User: The target is the ferredoxin component of bacterial carbazole 1,9a-dioxygenase: MTVAEHTIHFLCRTSDVPHGCAKRVELAGRAPVAVFNLDGRFHVTDDTCTHGEASLCDGEIDGEVVECPFHQGAFDIRTGKAVGAPCIVDLKTYAVVVEDDAVGIRIAD

The starting design is an 88-residue minibinder: SRREAVEELIRAFREAIEEYDEDAYERLERRARELLEKYGVRDEKAIERLIYALSASLEEVIEKGEEARVIELVREGLNRQLARILGQ

In silico complex, binder last:
């Protein structure tokens, strides 16, 4: 019996996202994702704020927290948990694969 | 102290929810500004951004409920923001 397959989607190179920065990556047929580099560890979430449809890549990053640029709501980048109102709905996060200098995510069909 | 500021701001936020009326936003905004200035926040832009976040959070409670969760998230945000602004 075949279980659900996962596809690894290439997003960017590690050098495309400096430490403490984020990069928006468009995915065909899907909402864009945000790739964060936190001191050499990469995390990926949806890029669209769950409150006001802002791009989180335009937000301020403070440690492991990104602030939505519209209303100062905030999310934990590592877990996607909302950690500052008015954001109350968690972000979706993605399983990250980093091999050599390529950053990708696993997406189940 | 920062802790006192957060708790007074939360009290103001809860009062705006409990006594919600056509003036609740203005009352919350005025009280929040008063408290922020009392506890030493001098940056006008920082004050305006914090007040805006409080008003947007009140709107979330009015539209979606989830009062307890929104209050907890307001507290977390205030703690983070005031630690940054007051250097504590």
């Amino acid at each position: 019996m075949t279980v659900a397959e996962h596809t690894i989607h290439f997003l960017c190179r590690t050098s495309d996202v400096p430490h403490g920065c984020a990069k928006r990556v468009e995915l065909a047929g899907r909402a864009p994702v945000a790739v964060f580099n936190l001191d050499g560890r990469f995390h990926v979430t949806d890029d669209t704020c769950t409150h006001g449809e802002a791009s989180l890549c335009d937000g301020e990053i403070d440690g492991e927290v990104v602030e939505c640029p519209f209303h100062q709501g905030a999310f934990d980048i590592r877990t996607g948990k909302a950690v500052g109102a008015p954001c109350i709905v968690d972000l979706k996060t993605y399983a990250v694969v980093v091999e050599d200098d390529a950053v990708g995510i696993r997406i189940a069909d | 102290s920062r802790r006192e500021a957060v708790e007074e701001l939360i009290r103001a936020f809860r009062e705006a929810i409990e006594e919600y009326d056509e003036d609740a936003y203005e009352r919350l905004e005025r009280r929040a500004r008063e408290l922020l200035e009392k506890y030493g926040v001098r940056d006008e832009k920082a004050i305006e951004r914090l007040i805006y976040a409080l008003s947007a959070s009140l709107e979330e409670v009015i539209e979606k409920g989830e009062e307890a969760r929104v209050i907890e998230l307001v507290r977390e945000g205030l703690n983070r923001q005031l630690a940054r602004i007051l250097g504590q």

Where do they meet?

Expert: Binder helices 3 and 4 lie against target loops bearing H51, H71 and the largely nonpolar stretch from A82 to I88, and against neighboring strands bearing the acidic D62 and E67. All structures and binding effects here are predictions, since none of these binders has been made or assayed.

User: What do binder substitutions Q81E and R84G do?

Expert: On helix 4, Q81 hydrogen bonds to target E67, and R84 forms salt bridges with target D62 and E67. Computed binding goes down sharply, and no reliable pose emerges. Removing a positive charge and adding a negative one beside these acids probably creates repulsion, though neither substitution is isolated.

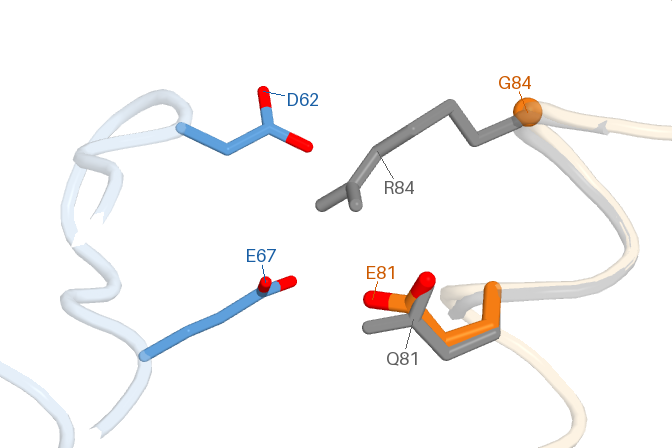
Q81E and R84G, overlaid on the earlier pose near target D62 and E67, with old side chains gray, new ones orange and target residues blue. Only one of the repeated predictions is pictured each time, with dashes for its possible hydrogen bonds; the discussion ignores those that don't recur across predictions.

User: What about G77H with R80W?

Expert: Both are on helix 4. G77 grazes target V83 and G84, while R80 rests on target V65, pairs with E67 and hydrogen bonds to the V83 backbone. The pair sends computed binding far down. The binder cannot be placed confidently, perhaps because the rings crowd the interface and the arginine's charge is gone.

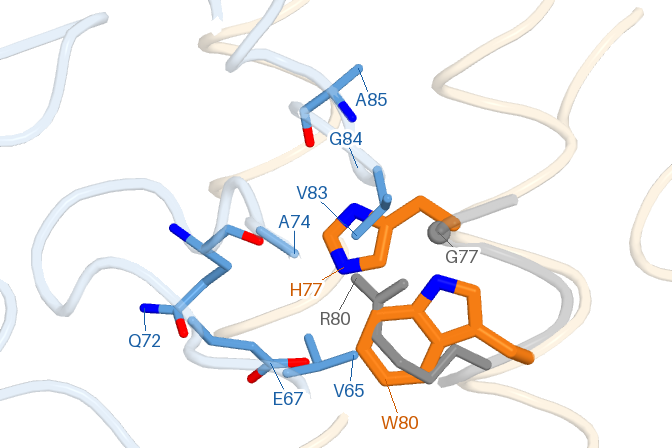
R80W and G77H near target V65, E67, V83 and G84.

User: And A53L with E66Q?

Expert: A53 on helix 3 lightly contacts target H71, Q72 and P86, and the binder's loop residue E66 just reaches target I88. Computed binding goes down. Leucine may fit poorly here, but the pose is uncertain and either substitution could be responsible.

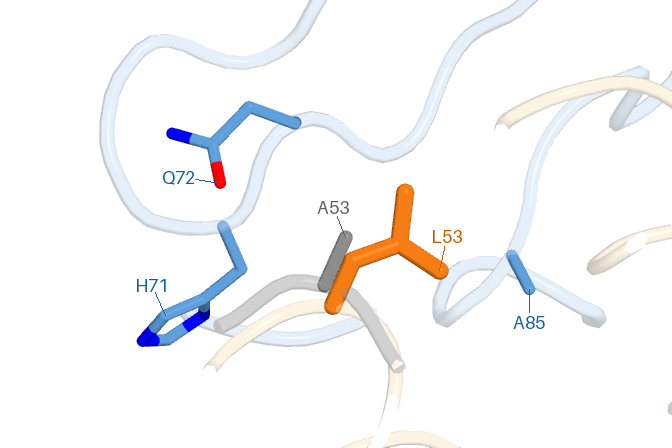
A53L beside target H71, Q72 and A85.

User: How does V74Q fare?

Expert: V74 on helix 4 sits against target A85. Computed binding holds about level, so the starting design remains the current lead. Glutamine only brushes A85, while binder R69 gains packing against target I88 and binder E60 loses its packing against target H51. The valine contact seems dispensable.

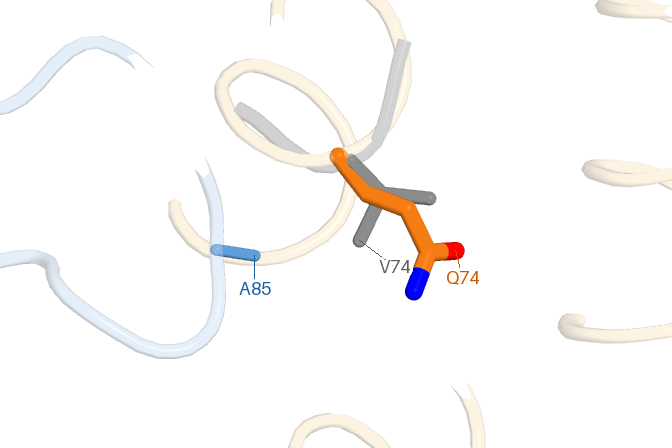
V74Q next to target A85.

User: What happens with L73H?

Expert: L73 on helix 4 nestles among target A82, V83, A85 and I88, and its backbone hydrogen bonds to that of A85. Here computed binding goes down steeply, leaving no dependable pose. This nonpolar patch probably suits leucine much better than a polar ring, which is costly to bury without hydrogen bond partners.

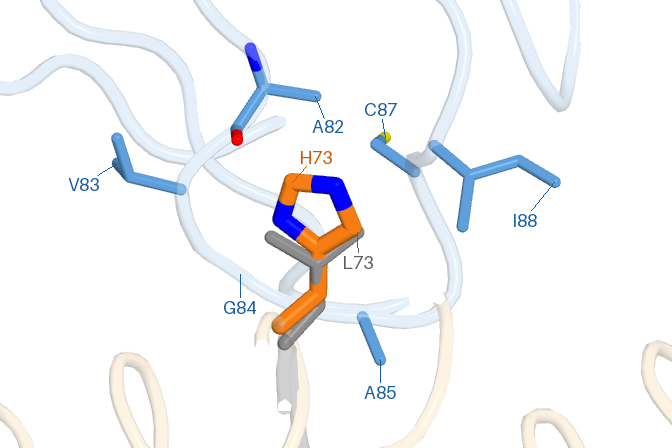
L73H among target A82, V83, A85 and I88.

User: What about V74I with R84N?

Expert: On helix 4, V74 contacts target A85, and R84 bridges target D62 and E67. Together the substitutions bring computed binding down. Isoleucine hardly meets A85, and asparagine offers just a hydrogen bond to D62. Losing the charge is a plausible cause, even though binder R49 now pairs with target E67, but isoleucine may contribute.

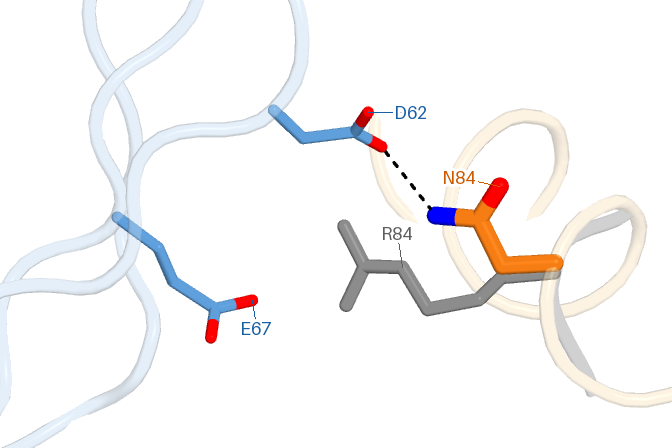
R84N near target D62 and E67.

User: And R84K alone?

Expert: This replaces the same arginine between target D62 and E67. Computed binding is essentially unchanged, and the current lead stays. Lysine keeps only the E67 salt bridge, suggesting that a positive charge here matters more than reaching both acids.

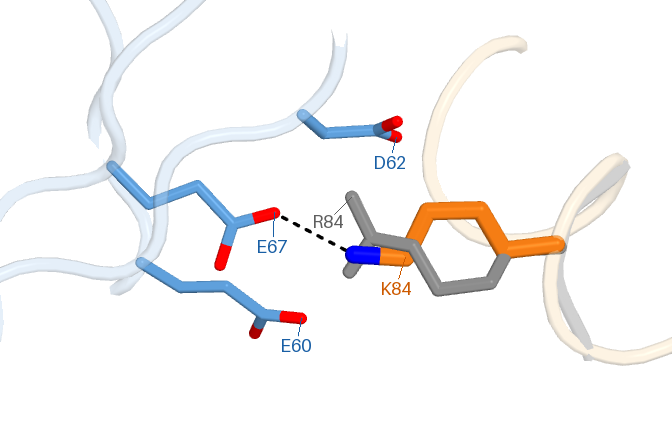
R84K with target E60, D62 and E67.

User: What does E66G do?

Expert: From its binder loop, E66 skims target I88. There is little movement in computed binding, and the variant is not kept. Glycine makes no lasting target contact, so the original touch probably adds little.

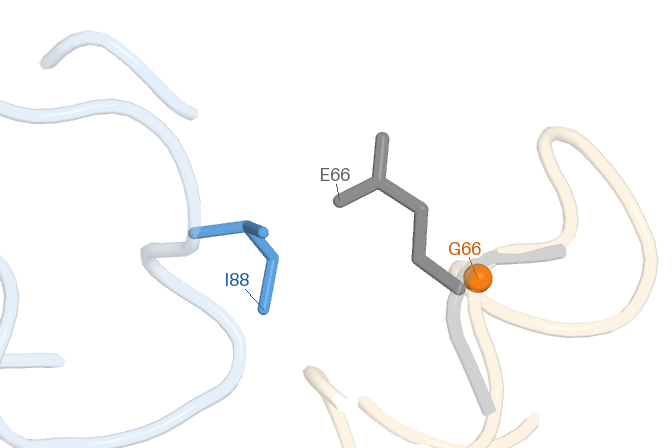
E66G near target I88.

User: How about E60I with L73H?

Expert: Binder E60, on helix 3, hydrogen bonds to target H51 and lies against H51 and P86. L73 occupies the nonpolar patch around target A85. Computed binding goes down heavily, with no trustworthy pose. L73H alone does similar damage, so this says little about isoleucine at 60.

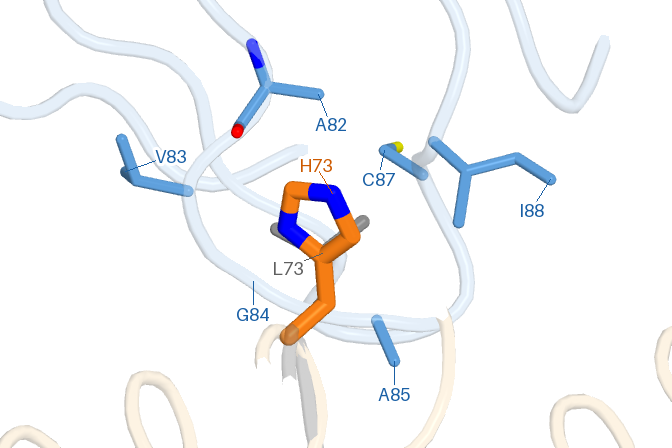
L73H with target V83, A85 and I88.

User: What comes of A53N?

Expert: A53 on helix 3 makes only glancing contact with target H71, Q72 and P86. Computed binding goes up, and this variant becomes the current lead. Asparagine hydrogen bonds to the backbones of target H71 and A85. Its short amide likely ties the helix to both loops, outweighing the lost bond between binder Q81 and target E67.

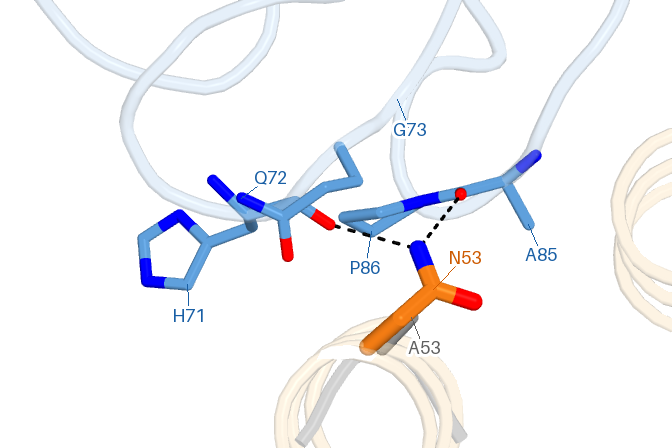
A53N among target H71, Q72, A85 and P86.

User: And adding E76M?

Expert: E76 on helix 4 leans on target V83. With methionine, computed binding goes up, so the current lead now carries A53N and E76M. The contact is still with V83, so no new partner explains the gain. A nonpolar side chain may simply suit valine better than a carboxylate does.

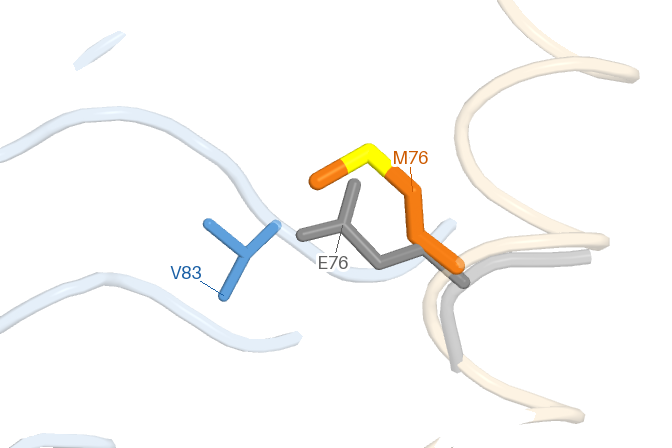
E76M beside target V83.

User: What about R11E with E60Y?

Expert: R11 on helix 1 has no persistent target contact, and binder E60 hydrogen bonds to target H51. This variant takes computed binding down. Tyrosine gives up that bond and settles against target I88, as does binder V70. The large ring may fit awkwardly, or the charge reversal at 11 may unsettle the binder.

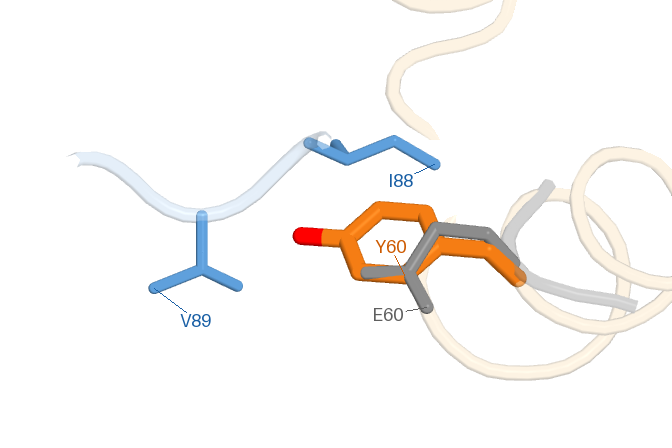
E60Y near target I88 and V89, with the old binder overlaid on the new pose.

User: How does R80K fare?

Expert: In the current lead, R80 on helix 4 lies across target V65 and pairs with E67. Computed binding goes a long way down. Lysine pairs with target D62 instead, losing both contacts. Charge alone appears insufficient here, and arginine's reach and flat guanidinium group probably matter.

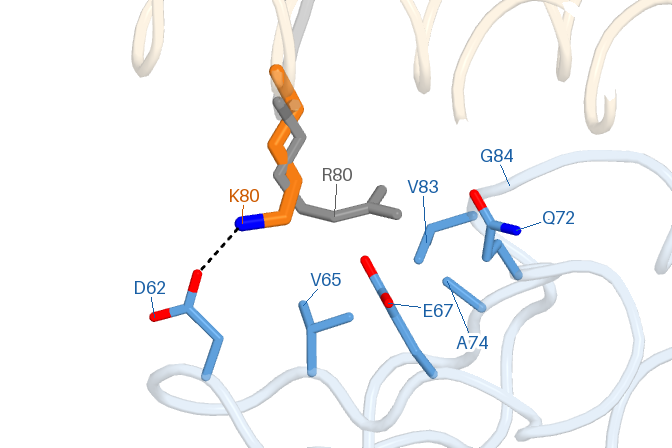
R80K near target D62, V65 and E67.

User: And R49L with R80E?

Expert: R49 on helix 3 forms salt bridges with target E60 and E67 and contacts Q72, while R80 meets target V65 and E67. Computed binding goes down drastically, and the prediction finds no convincing pose. Removing both arginines and facing acidic strands with glutamate likely turns attraction into repulsion.

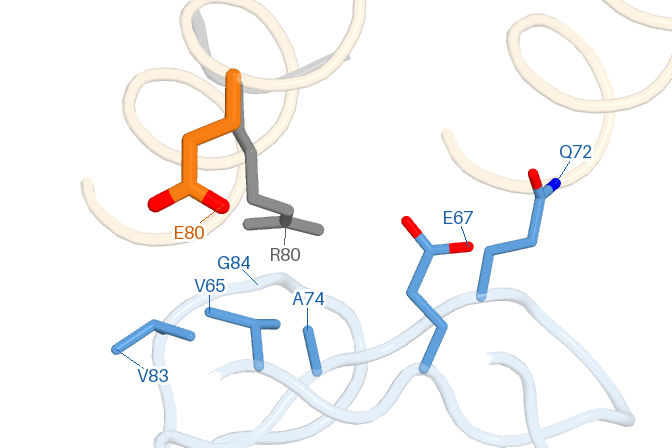
R80E overlaid on the earlier pose near target V65, E67 and V83.

User: What does E4R do?

Expert: E4 on helix 1 makes no stable contact with the target. Computed binding stays about where it was, and the current lead stands. Arginine finds no partner either, presumably being too far from the interface.

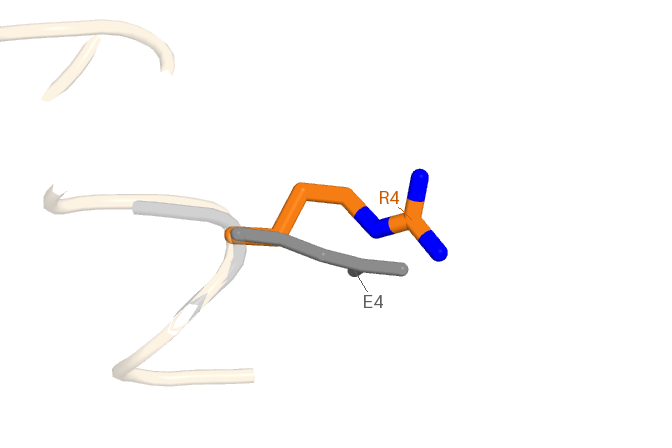
E4R, with no target residue close enough to draw.

User: What about Q81M?

Expert: Q81 on helix 4 now only brushes target E67 and Q72. The substitution leaves computed binding much the same and is not carried forward. Methionine touches the same residues just as lightly, suggesting that the amide is not needed.

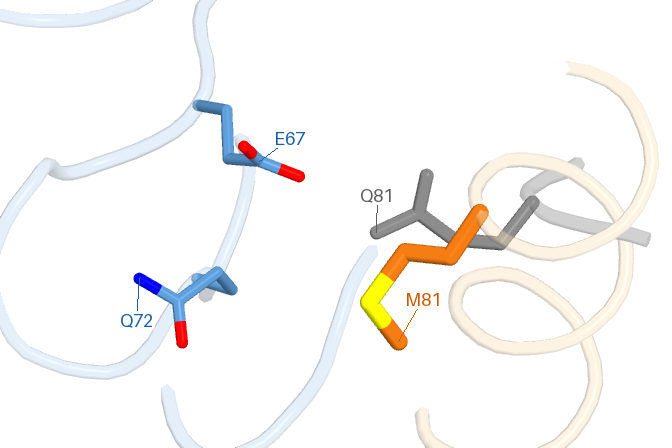
Q81M near target E67 and Q72.

User: And N53I?

Expert: N53 on helix 3 hydrogen bonds to the target backbone at H71 and A85. Computed binding goes down by a wide margin. Isoleucine contacts A85, but its side chain cannot make those bonds. Nearby, binder Y52 shifts its hydrogen bond from target H71 to H51, and binder A56 loses contact with H71. The amide likely holds this part of the helix in place.

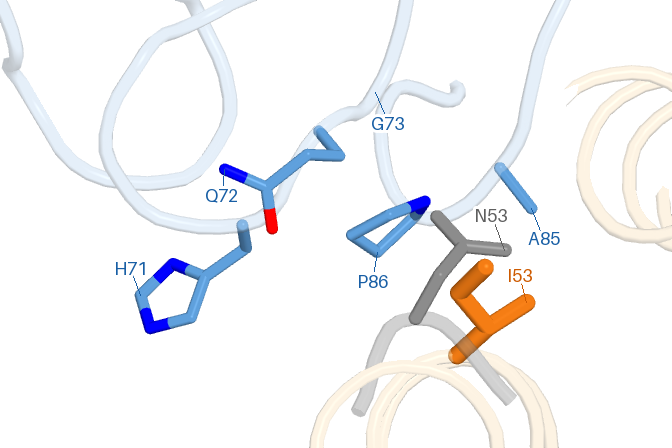
N53I among target H71, A85 and P86.

User: How about R49F with E66D?

Expert: R49 on helix 3 pairs with target E60 and E67 and rests on Q72, while loop residue E66 grazes target I88. For this pair, computed binding goes down. Phenylalanine keeps the Q72 contact without the salt bridges, and aspartate loses touch with the target. Since glycine is tolerated at 66, the missing arginine is the likelier cause.

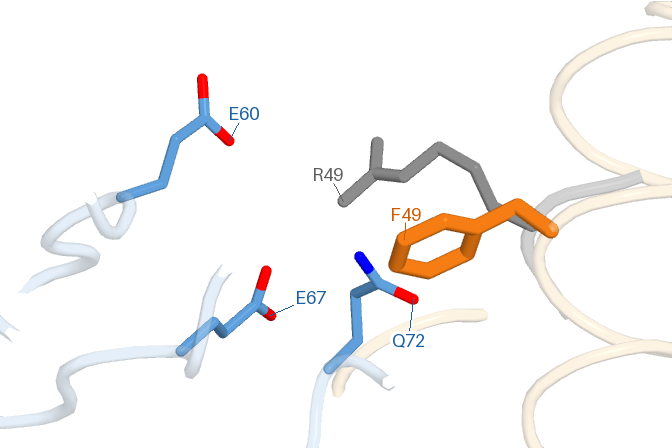
R49F with target E60, E67 and Q72.

User: What do S55A and E60V do?

Expert: Both lie on helix 3, where S55 has no consistent target contact and binder E60 hydrogen bonds to target H51. Computed binding goes up, making this the current lead. Alanine also stays clear of the target, while valine trades the hydrogen bond for packing against target P86 and I88. A compact nonpolar group may suit that surface, and alanine may steady the helix, so neither gets sole credit.

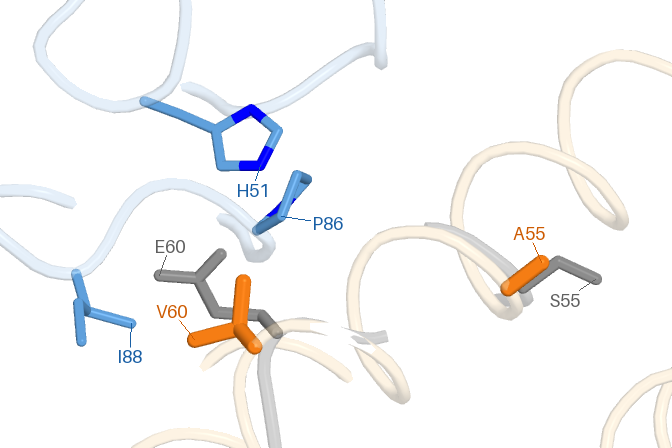
E60V and S55A with target H51, P86 and I88.

User: Which design is best overall?

Expert: The one carrying A53N, S55A, E60V and E76M, whose computed binding is far above that of the start and whose interface is confidently predicted: SRREAVEELIRAFREAIEEYDEDAYERLERRARELLEKYGVRDEKAIERLIYNLAASLEVVIEKGEEARVIELVRMGLNRQLARILGQ

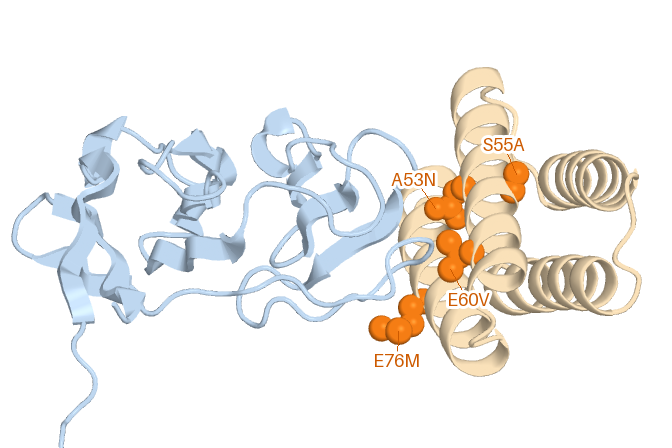
The whole final complex, with the target pale blue, the binder pale orange and side chains that differ from the start as orange spheres.

User: What does this target want from a binder?

Expert: On helix 3, the predictions favor asparagine at 53, bonding to the target backbone at H71 and A85. Along the target's nonpolar loop, they favor leucine at binder position 73, methionine at 76 and, together with alanine at 55, valine at 60. Facing the acidic strands, they favor arginine specifically at 80, arginine or lysine at 84, and probably arginine at 49. Binder Y52, A56 and R69 also make contacts, but no variant probes them.

Binder positions 4, 66, 74 and 81 each tolerate a substitution with little predicted effect. The predictions disfavor histidine at 73, branched nonpolar side chains at 53 and lysine at 80. Judging from paired substitutions, they also disfavor removing positive charge or adding acids opposite target D62 and E67.